# Designing a minibinder against a winged helix-turn-helix regulator

A surface that mixes oily side chains with flexible charged ones poses a chemical problem. A binder must cover the nonpolar groups closely while repaying the polar groups for any water it displaces. Our target, a winged helix-turn-helix transcriptional regulator from Gelidibacter, presents such a surface, built from strands, loops and parts of helices.

The target sequence, which may be one domain of the protein: MKQQFSKYANSTAKNNFNYCRTCYNHLAGVVGVAITGAMVKRDYLKKLETAYLVTKKGWEWFSQFDISENDFNKSRRAVSRQCIDGTERRPHLAGQLGDKLLEKMLHRGWFKKIENSRELKVTSEGRQALHSYLGMDL

The starting binder, 80 residues long: DNPANGYREVLRIDGVHIYRATAEAALRLRKQLRARGYYATIVVLSSRLIVVVASRDRRRFDEYAGMDHYRLRQLVAAAQ

Predicted complex (target, then binder):
Amino acid sequence: MKQQFSKYANSTAKNNFNYCRTCYNHLAGVVGVAITGAMVKRDYLKKLETAYLVTKKGWEWFSQFDISENDFNKSRRAVSRQCIDGTERRPHLAGQLGDKLLEKMLHRGWFKKIENSRELKVTSEGRQALHSYLGMDL
Amino acid sequence: DNPANGYREVLRIDGVHIYRATAEAALRLRKQLRARGYYATIVVLSSRLIVVVASRDRRRFDEYAGMDHYRLRQLVAAAQ
């Protein structure tokens, strides 16, 4: 088992809330921004105005989580939207897609909710999965 | 409207212009419209449906640019 110093682990202990949390129903903080940035880098998302255009590669990637564009045909809200993170001042994935992705990640046990808080803990399984799916080192 | 430019006007309603465009053309068109004094923005309704919403009237612009995406998709679909 390998321990690595991660570029994403710059938050202090009192800033654990800033590291990984929810914003409404989507992922935010250092981890949320890093996940979104990894998807942009891999060409799953392209920035366009205040939204993301989800690419064909992106929908193929999301299909691994049983998420398809057809799931959102009747969505009243933006499917994929940029939300500027309050602490990182960089965008994280919002909209119906961001909400659904967080739901799937929670169901798979990648994050653990903290009672009465928007803070999330990244689990050992979550770090391994984010490395495998997005090439991230948390 | 000139399809060779990668966009066409698909709907004009309440002083609001709505164009369907490729991603590249949407950026170009929004810049051109803003330079001409329009409020203008890009709305991504699906991977295959990108629109530019523009108006000289701020209130009407806000209504359509912030419209429920399902309703806006239906309006655009009906206009095509």

All structures and effects on binding here are computed, reflecting a structure prediction model's assessment of the interface rather than any measurement.

At the start, binder Ala23 and Leu27 in helix 1, Ile42 and Val44 in strand 3, and Ile50 in strand 4 gather around target Leu48. Binder Arg30 and Arg34 pair with target Glu49, and binder Ser47 hydrogen-bonds to target Glu69. Binder Asp68, His69, Tyr70 and Arg73 meet the target loop running from Asn73 to Ala78. Each round tests one binder mutation against the incumbent, the best design up to that point.

1. D68V, in the loop before helix 3, is predicted to diminish binding sharply. Asp68 lies against target Arg76 and forms a salt bridge with it, whereas the valine variant cannot be placed on the target with confidence. Valine has no charge to offer, and its branching close to the backbone may also suit this loop poorly.

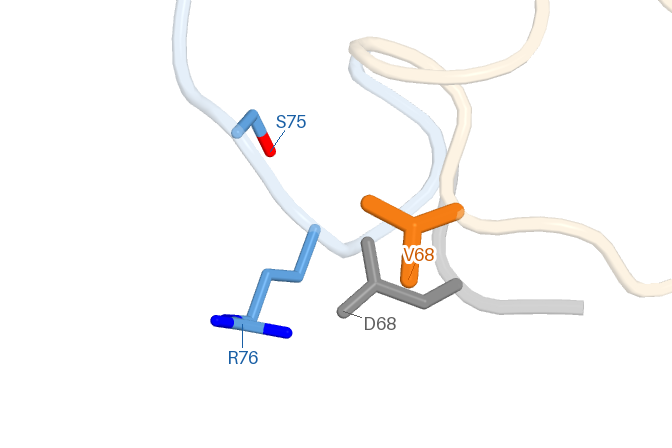
D68V beside target Ser75 and Arg76, with the old side chain gray, the new one orange and target residues blue. Each close-up shows one of several predicted models, with close polar atoms joined by dashes; only those that persist from model to model count as bonds in the text.

2. With I50M, in strand 4, the design is far less likely to bind, by the model. Ile50 touches target Leu48 and Leu53; with methionine, no reliable binding arrangement emerges. Both residues are hydrophobic, so shape probably matters: compact, branched isoleucine favors a strand, while methionine is longer and more flexible.

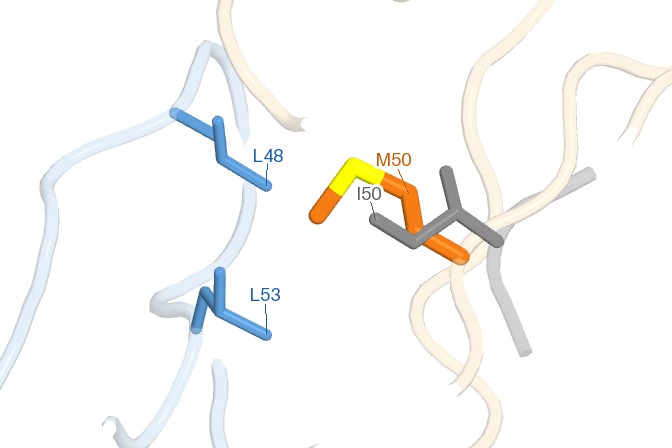
I50M with target Leu48 and Leu53.

3. R30N, in helix 1, is predicted to boost binding. Arg30 rests against target Glu49 in a salt bridge, which Asn30 replaces with a hydrogen bond, while binder Val44 loses touch with target Leu48. A short polar group may serve this glutamate without the cost of immobilizing a long side chain. The R30N design becomes the incumbent.

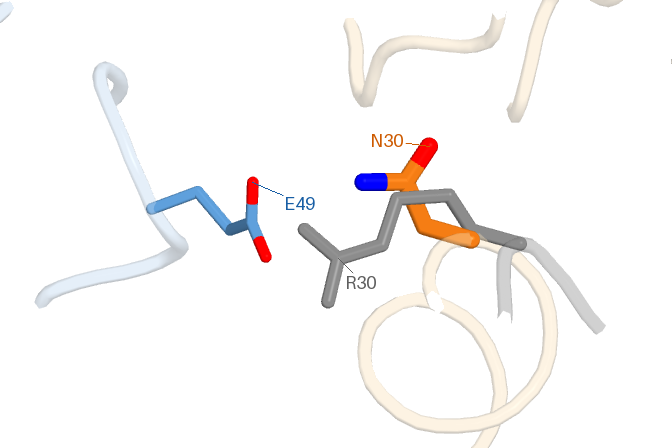
R30N with target Glu49.

4. Predicted affinity decreases steeply with H69D, in helix 3. Like histidine, aspartate makes a backbone-to-backbone hydrogen bond with target Arg76 and touches target Arg77 and Ala78, so the contacts do not explain the loss. One possibility is that a carboxylate is costly to shield from water here, even with arginines nearby.

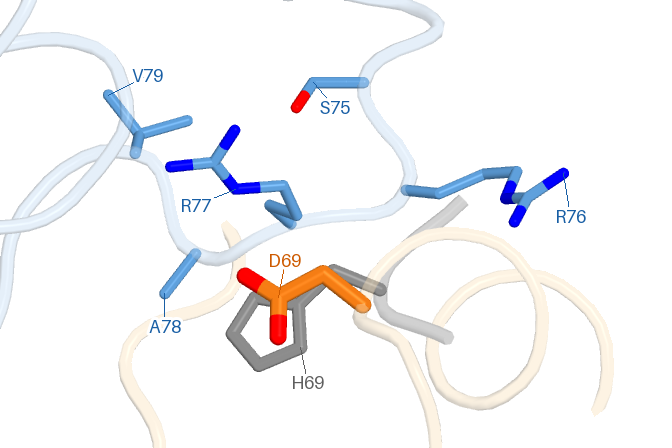
H69D along the target segment from Ser75 to Val79.

5. N30S, in helix 1, is predicted to stabilize the complex. Serine keeps the hydrogen bond that asparagine makes to target Glu49, so the gain comes without a new partner. Its small hydroxyl plausibly supplies that bond with less crowding. The Ser30 design takes over as the incumbent.

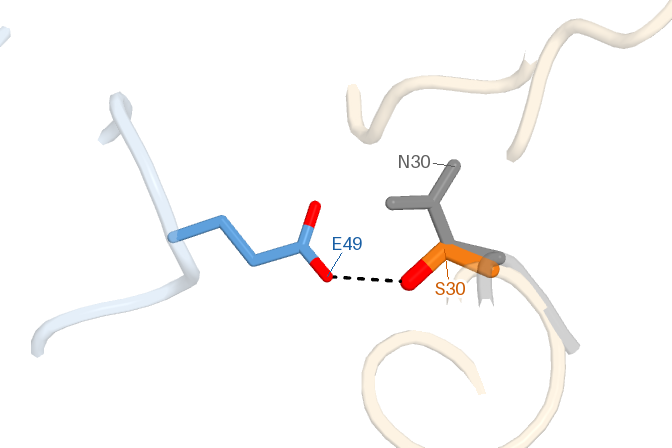
N30S with target Glu49.

6. R71A, in helix 3, is predicted to be tolerated, with no clear gain. Neither arginine nor alanine keeps a consistent contact with the target, which probably explains why removing a whole charged group matters so little. The incumbent retains Arg71.

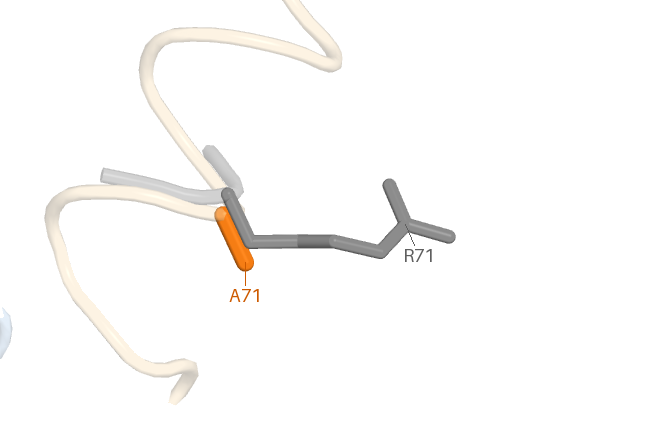
R71A, with no target residue close enough to draw.

7. Predicted affinity is essentially unchanged by V53T, in strand 4. Neither residue engages the target in a lasting way. Threonine has nearly the shape of valine and also suits strands, so the fold presumably accepts its hydroxyl. Val53 stays.

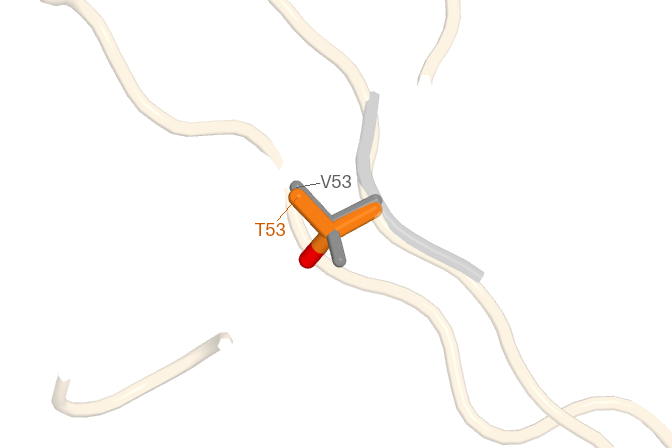
V53T, with no target residue near enough to show.

8. A23F, in helix 1, is predicted to be damaging. Alanine touches only target Leu48, while phenylalanine also reaches target Lys46 and Leu53. Wider contact need not mean better fit: the ring may wedge into a space that a methyl group fills adequately. Ala23 is kept.

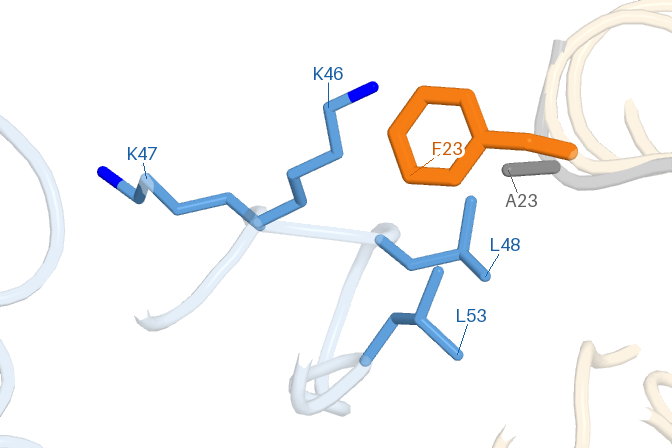
A23F with target Lys46, Lys47, Leu48 and Leu53.

9. Y19F, in strand 2, leaves the design about as likely to bind, by the model. The ring has no persistent target partner with or without its hydroxyl, so the interface seems to have no use for that group. The incumbent is unchanged.

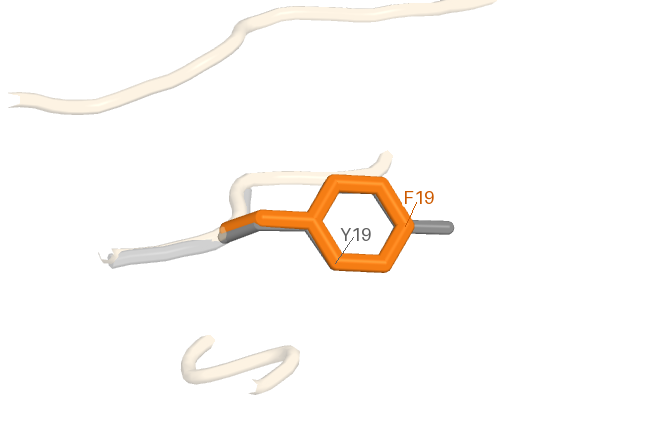
Y19F, with no target residue within drawing range.

10. V44M, in strand 3, is predicted to destabilize the complex severely. In the incumbent, Val44 sits against target Leu53, but the methionine variant has no dependable docked structure. As at binder position 50, a longer, unbranched side chain appears to be a poor substitute for a compact strand residue.

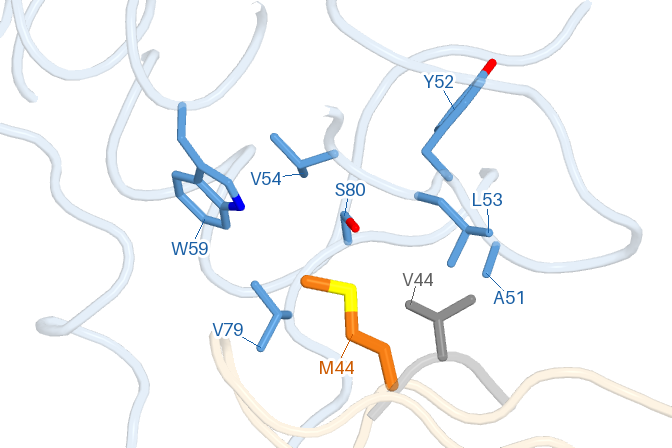
V44M near target Ala51, Tyr52, Leu53 and Val54.

11. R73I, in helix 3, is predicted to diminish binding. Binder Arg73 hydrogen-bonds to the backbone of target Asn73 and Ser75, whereas isoleucine makes no sustained contact. Arginine's reach and its hydrogen-bond donors suit exposed loop carbonyls, and a short hydrocarbon offers neither, which likely accounts for the decline.

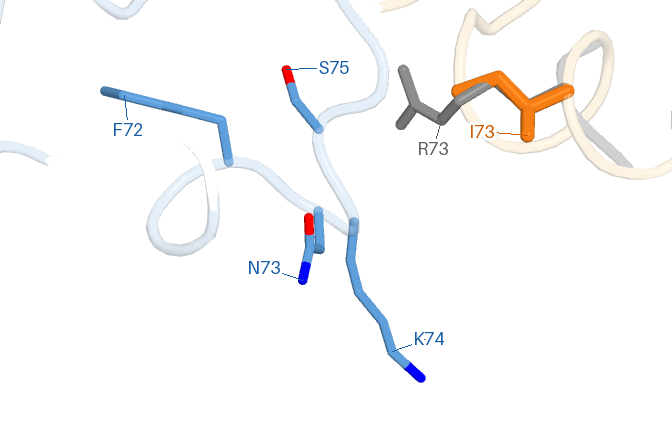
R73I with target Phe72, Asn73, Lys74 and Ser75.

12. V44E, in strand 3, makes the design much less likely to bind, by the model. Valine's contact with target Leu53 gives way to a complex too uncertain to interpret. A charge is probably unwelcome beside leucine, but neutral methionine also fares badly, so the shared problem may be the loss of valine's short, branched shape.

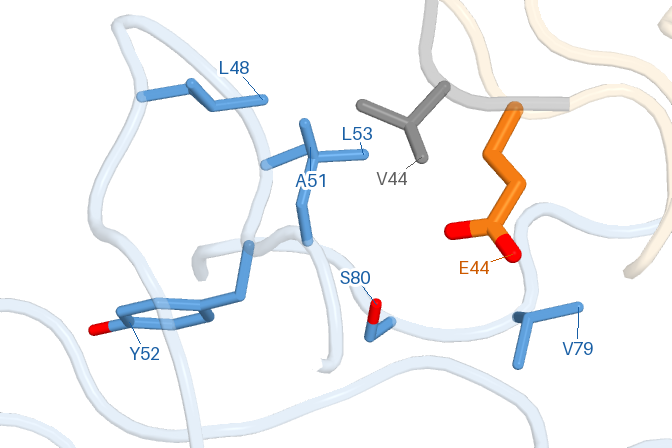
V44E near target Leu48, Ala51, Tyr52 and Leu53.

13. With A23Y, in helix 1, predicted affinity decreases. Tyrosine keeps alanine's contact with target Leu48, extends to target Lys46 and hydrogen-bonds to the backbone of target Lys47. Both aromatic replacements add contacts yet fall behind alanine, suggesting that bulk is the obstacle and that a hydrogen bond does not repay it.

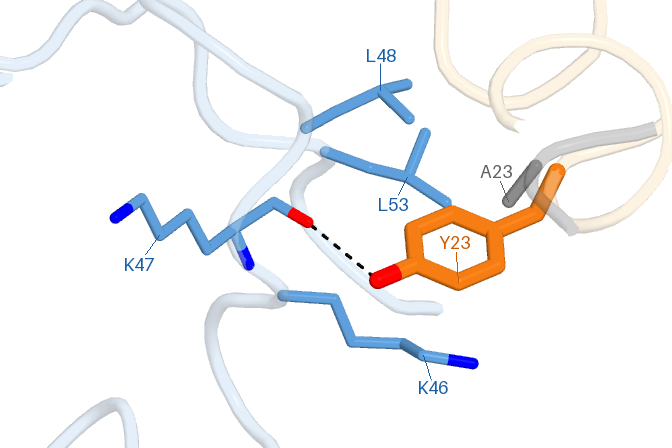
A23Y with target Lys46, Lys47, Leu48 and Leu53.

14. Y70R, in helix 3, is predicted to be tolerated but no more than that. Tyr70 leans on target Lys74 and shares a backbone hydrogen bond with target Ser75. Arginine instead lies against target Arg76, bringing like charges together, while a salt bridge appears between binder Glu24 and target Lys46. The changes may offset each other, or this side chain may simply matter little. Tyr70 remains.

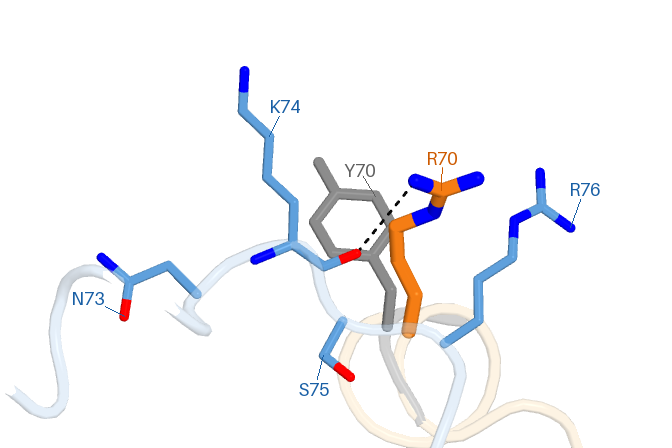
Y70R beside target Asn73, Lys74, Ser75 and Arg76.

15. D68L, in the loop before helix 3, is predicted to destabilize the complex. Leucine still touches target Arg76 but cannot form aspartate's salt bridge, and the backbone hydrogen bond between binder Tyr70 and target Ser75 disappears. With valine also unfavorable, the inference is that the negative charge helps hold this region in place. The incumbent keeps Asp68.

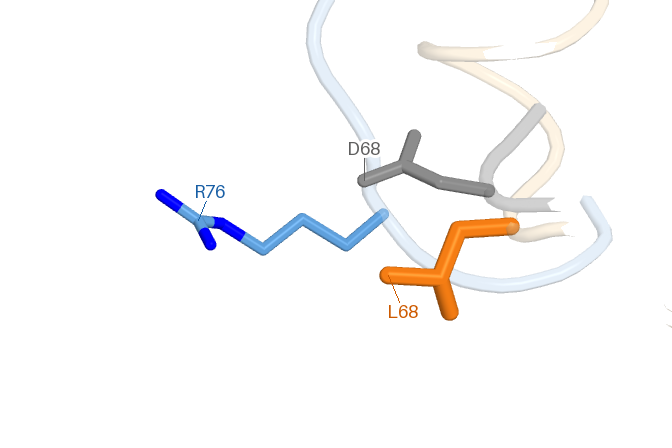
D68L with target Arg76.

16. Y70F, in helix 3, has no appreciable effect on predicted affinity. Phenylalanine preserves tyrosine's contact with target Lys74 and its backbone bond to target Ser75, and also touches target Arg76. The salt bridge from binder Glu24 to target Lys46 appears again. Since arginine is tolerated too, position 70 seems permissive, and the incumbent stands.

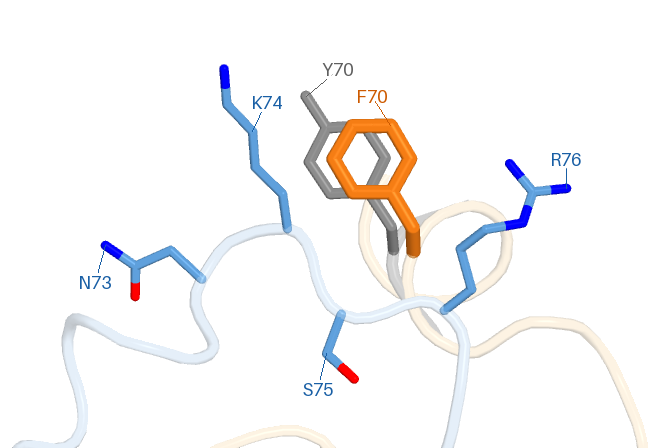
Y70F beside target Asn73, Lys74, Ser75 and Arg76.

17. L27S, in helix 1, leaves the design less likely to bind, by the model. Leu27 nestles against target Leu48, while serine only grazes target Leu48 and Glu49. Losing this hydrophobic cover probably outweighs the salt bridge gained between binder Glu24 and target Lys46. Leu27 stays.

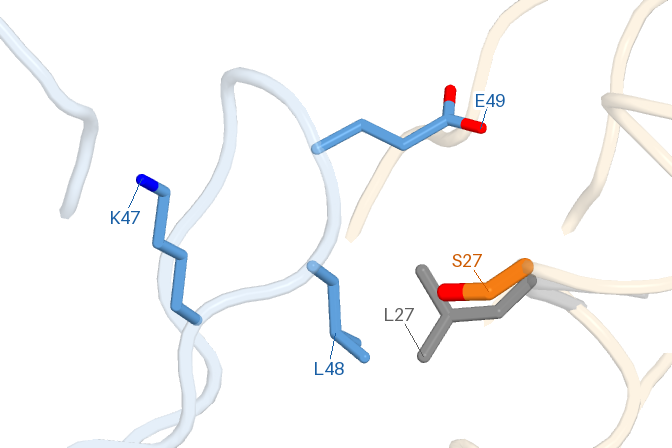
L27S with target Lys47, Leu48 and Glu49.

18. S30K, in helix 1, is predicted to be highly damaging. Lysine trades serine's hydrogen bond for close contact and a salt bridge with target Glu49, but binder Arg34 loses its own bridge to that residue. New contacts from binder Leu27 to target Glu49 and binder Val44 to target Ala51 do not compensate. Lysine may displace Arg34, yet the starting Arg30 shares the glutamate with Arg34 and still trails asparagine and serine. The broader inference is that long cations fit poorly here, and Ser30 is retained.

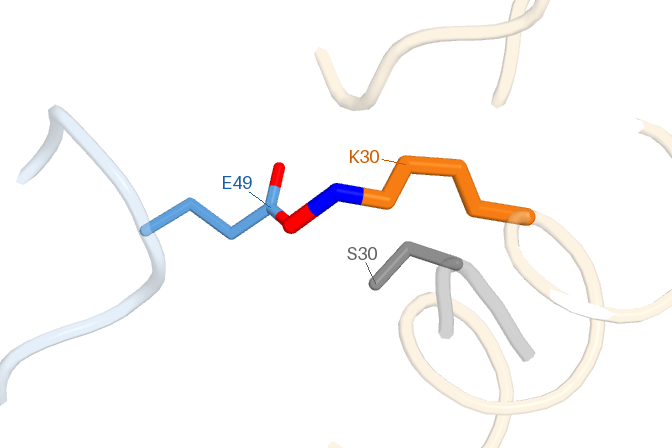
S30K with target Glu49.

19. I42P, in strand 3, is predicted to diminish binding. Isoleucine touches target Leu48 and Glu49, but proline reaches only Glu49. Binder Ser30 loses its hydrogen bond to that glutamate, although binder Leu27 now touches it. Proline lacks a backbone NH, so it may distort the strand as well as uncover the target leucine. The incumbent keeps Ile42.

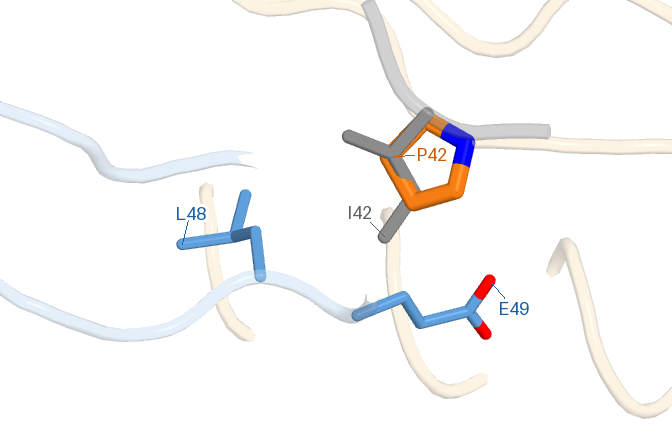
I42P with target Leu48 and Glu49.

The best design overall is the incumbent from round 5, whose only net mutation is R30S, reached by way of asparagine. Its interface is modelled with confidence, and it is predicted to be far more likely to bind than the starting design.

Its sequence: DNPANGYREVLRIDGVHIYRATAEAALRLSKQLRARGYYATIVVLSSRLIVVVASRDRRRFDEYAGMDHYRLRQLVAAAQ

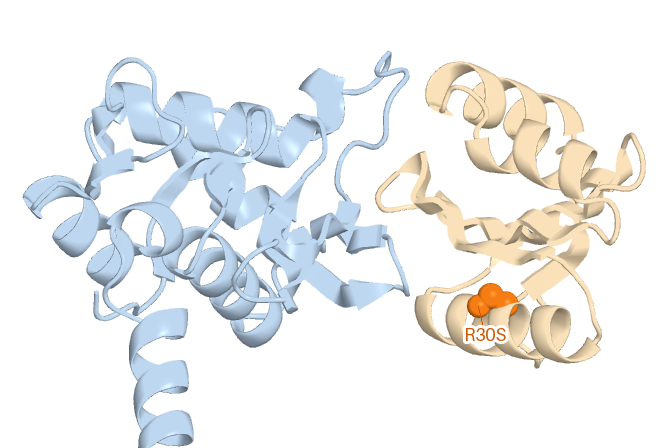
The whole final complex, with the target pale blue, the binder pale orange and the side chain that differs from the start as orange spheres.

What does this target want from a binder? Around target Leu48 and Leu53, the predictions favor closely fitted aliphatic side chains: a small alanine at binder position 23, leucine at 27, and branched Ile42, Val44 and Ile50 on the strands. They disfavor aromatic rings at 23, serine at 27, proline at 42, methionine at 44 or 50, and glutamate at 44. At target Glu49 they favor a short, neutral hydrogen-bond donor at binder position 30, with serine ahead of asparagine and both preferable to a long cation. Binder Arg34 and Ser47 also bond to the target, at Glu49 and Glu69 respectively, but their importance is untested.

Along the target's basic loop, the predictions favor binder Asp68 opposite target Arg76, histidine over aspartate at binder position 69, and binder Arg73 to reach the loop's backbone. Hydrophobic replacements at 68 and 73 are best avoided. Binder position 70 accepts either a ring or arginine, and positions 19, 53 and 71 tolerate the mutations tried. Across the site, the predictions reward side chains of fitting size and shape, and an added contact or salt bridge is no guarantee of a gain.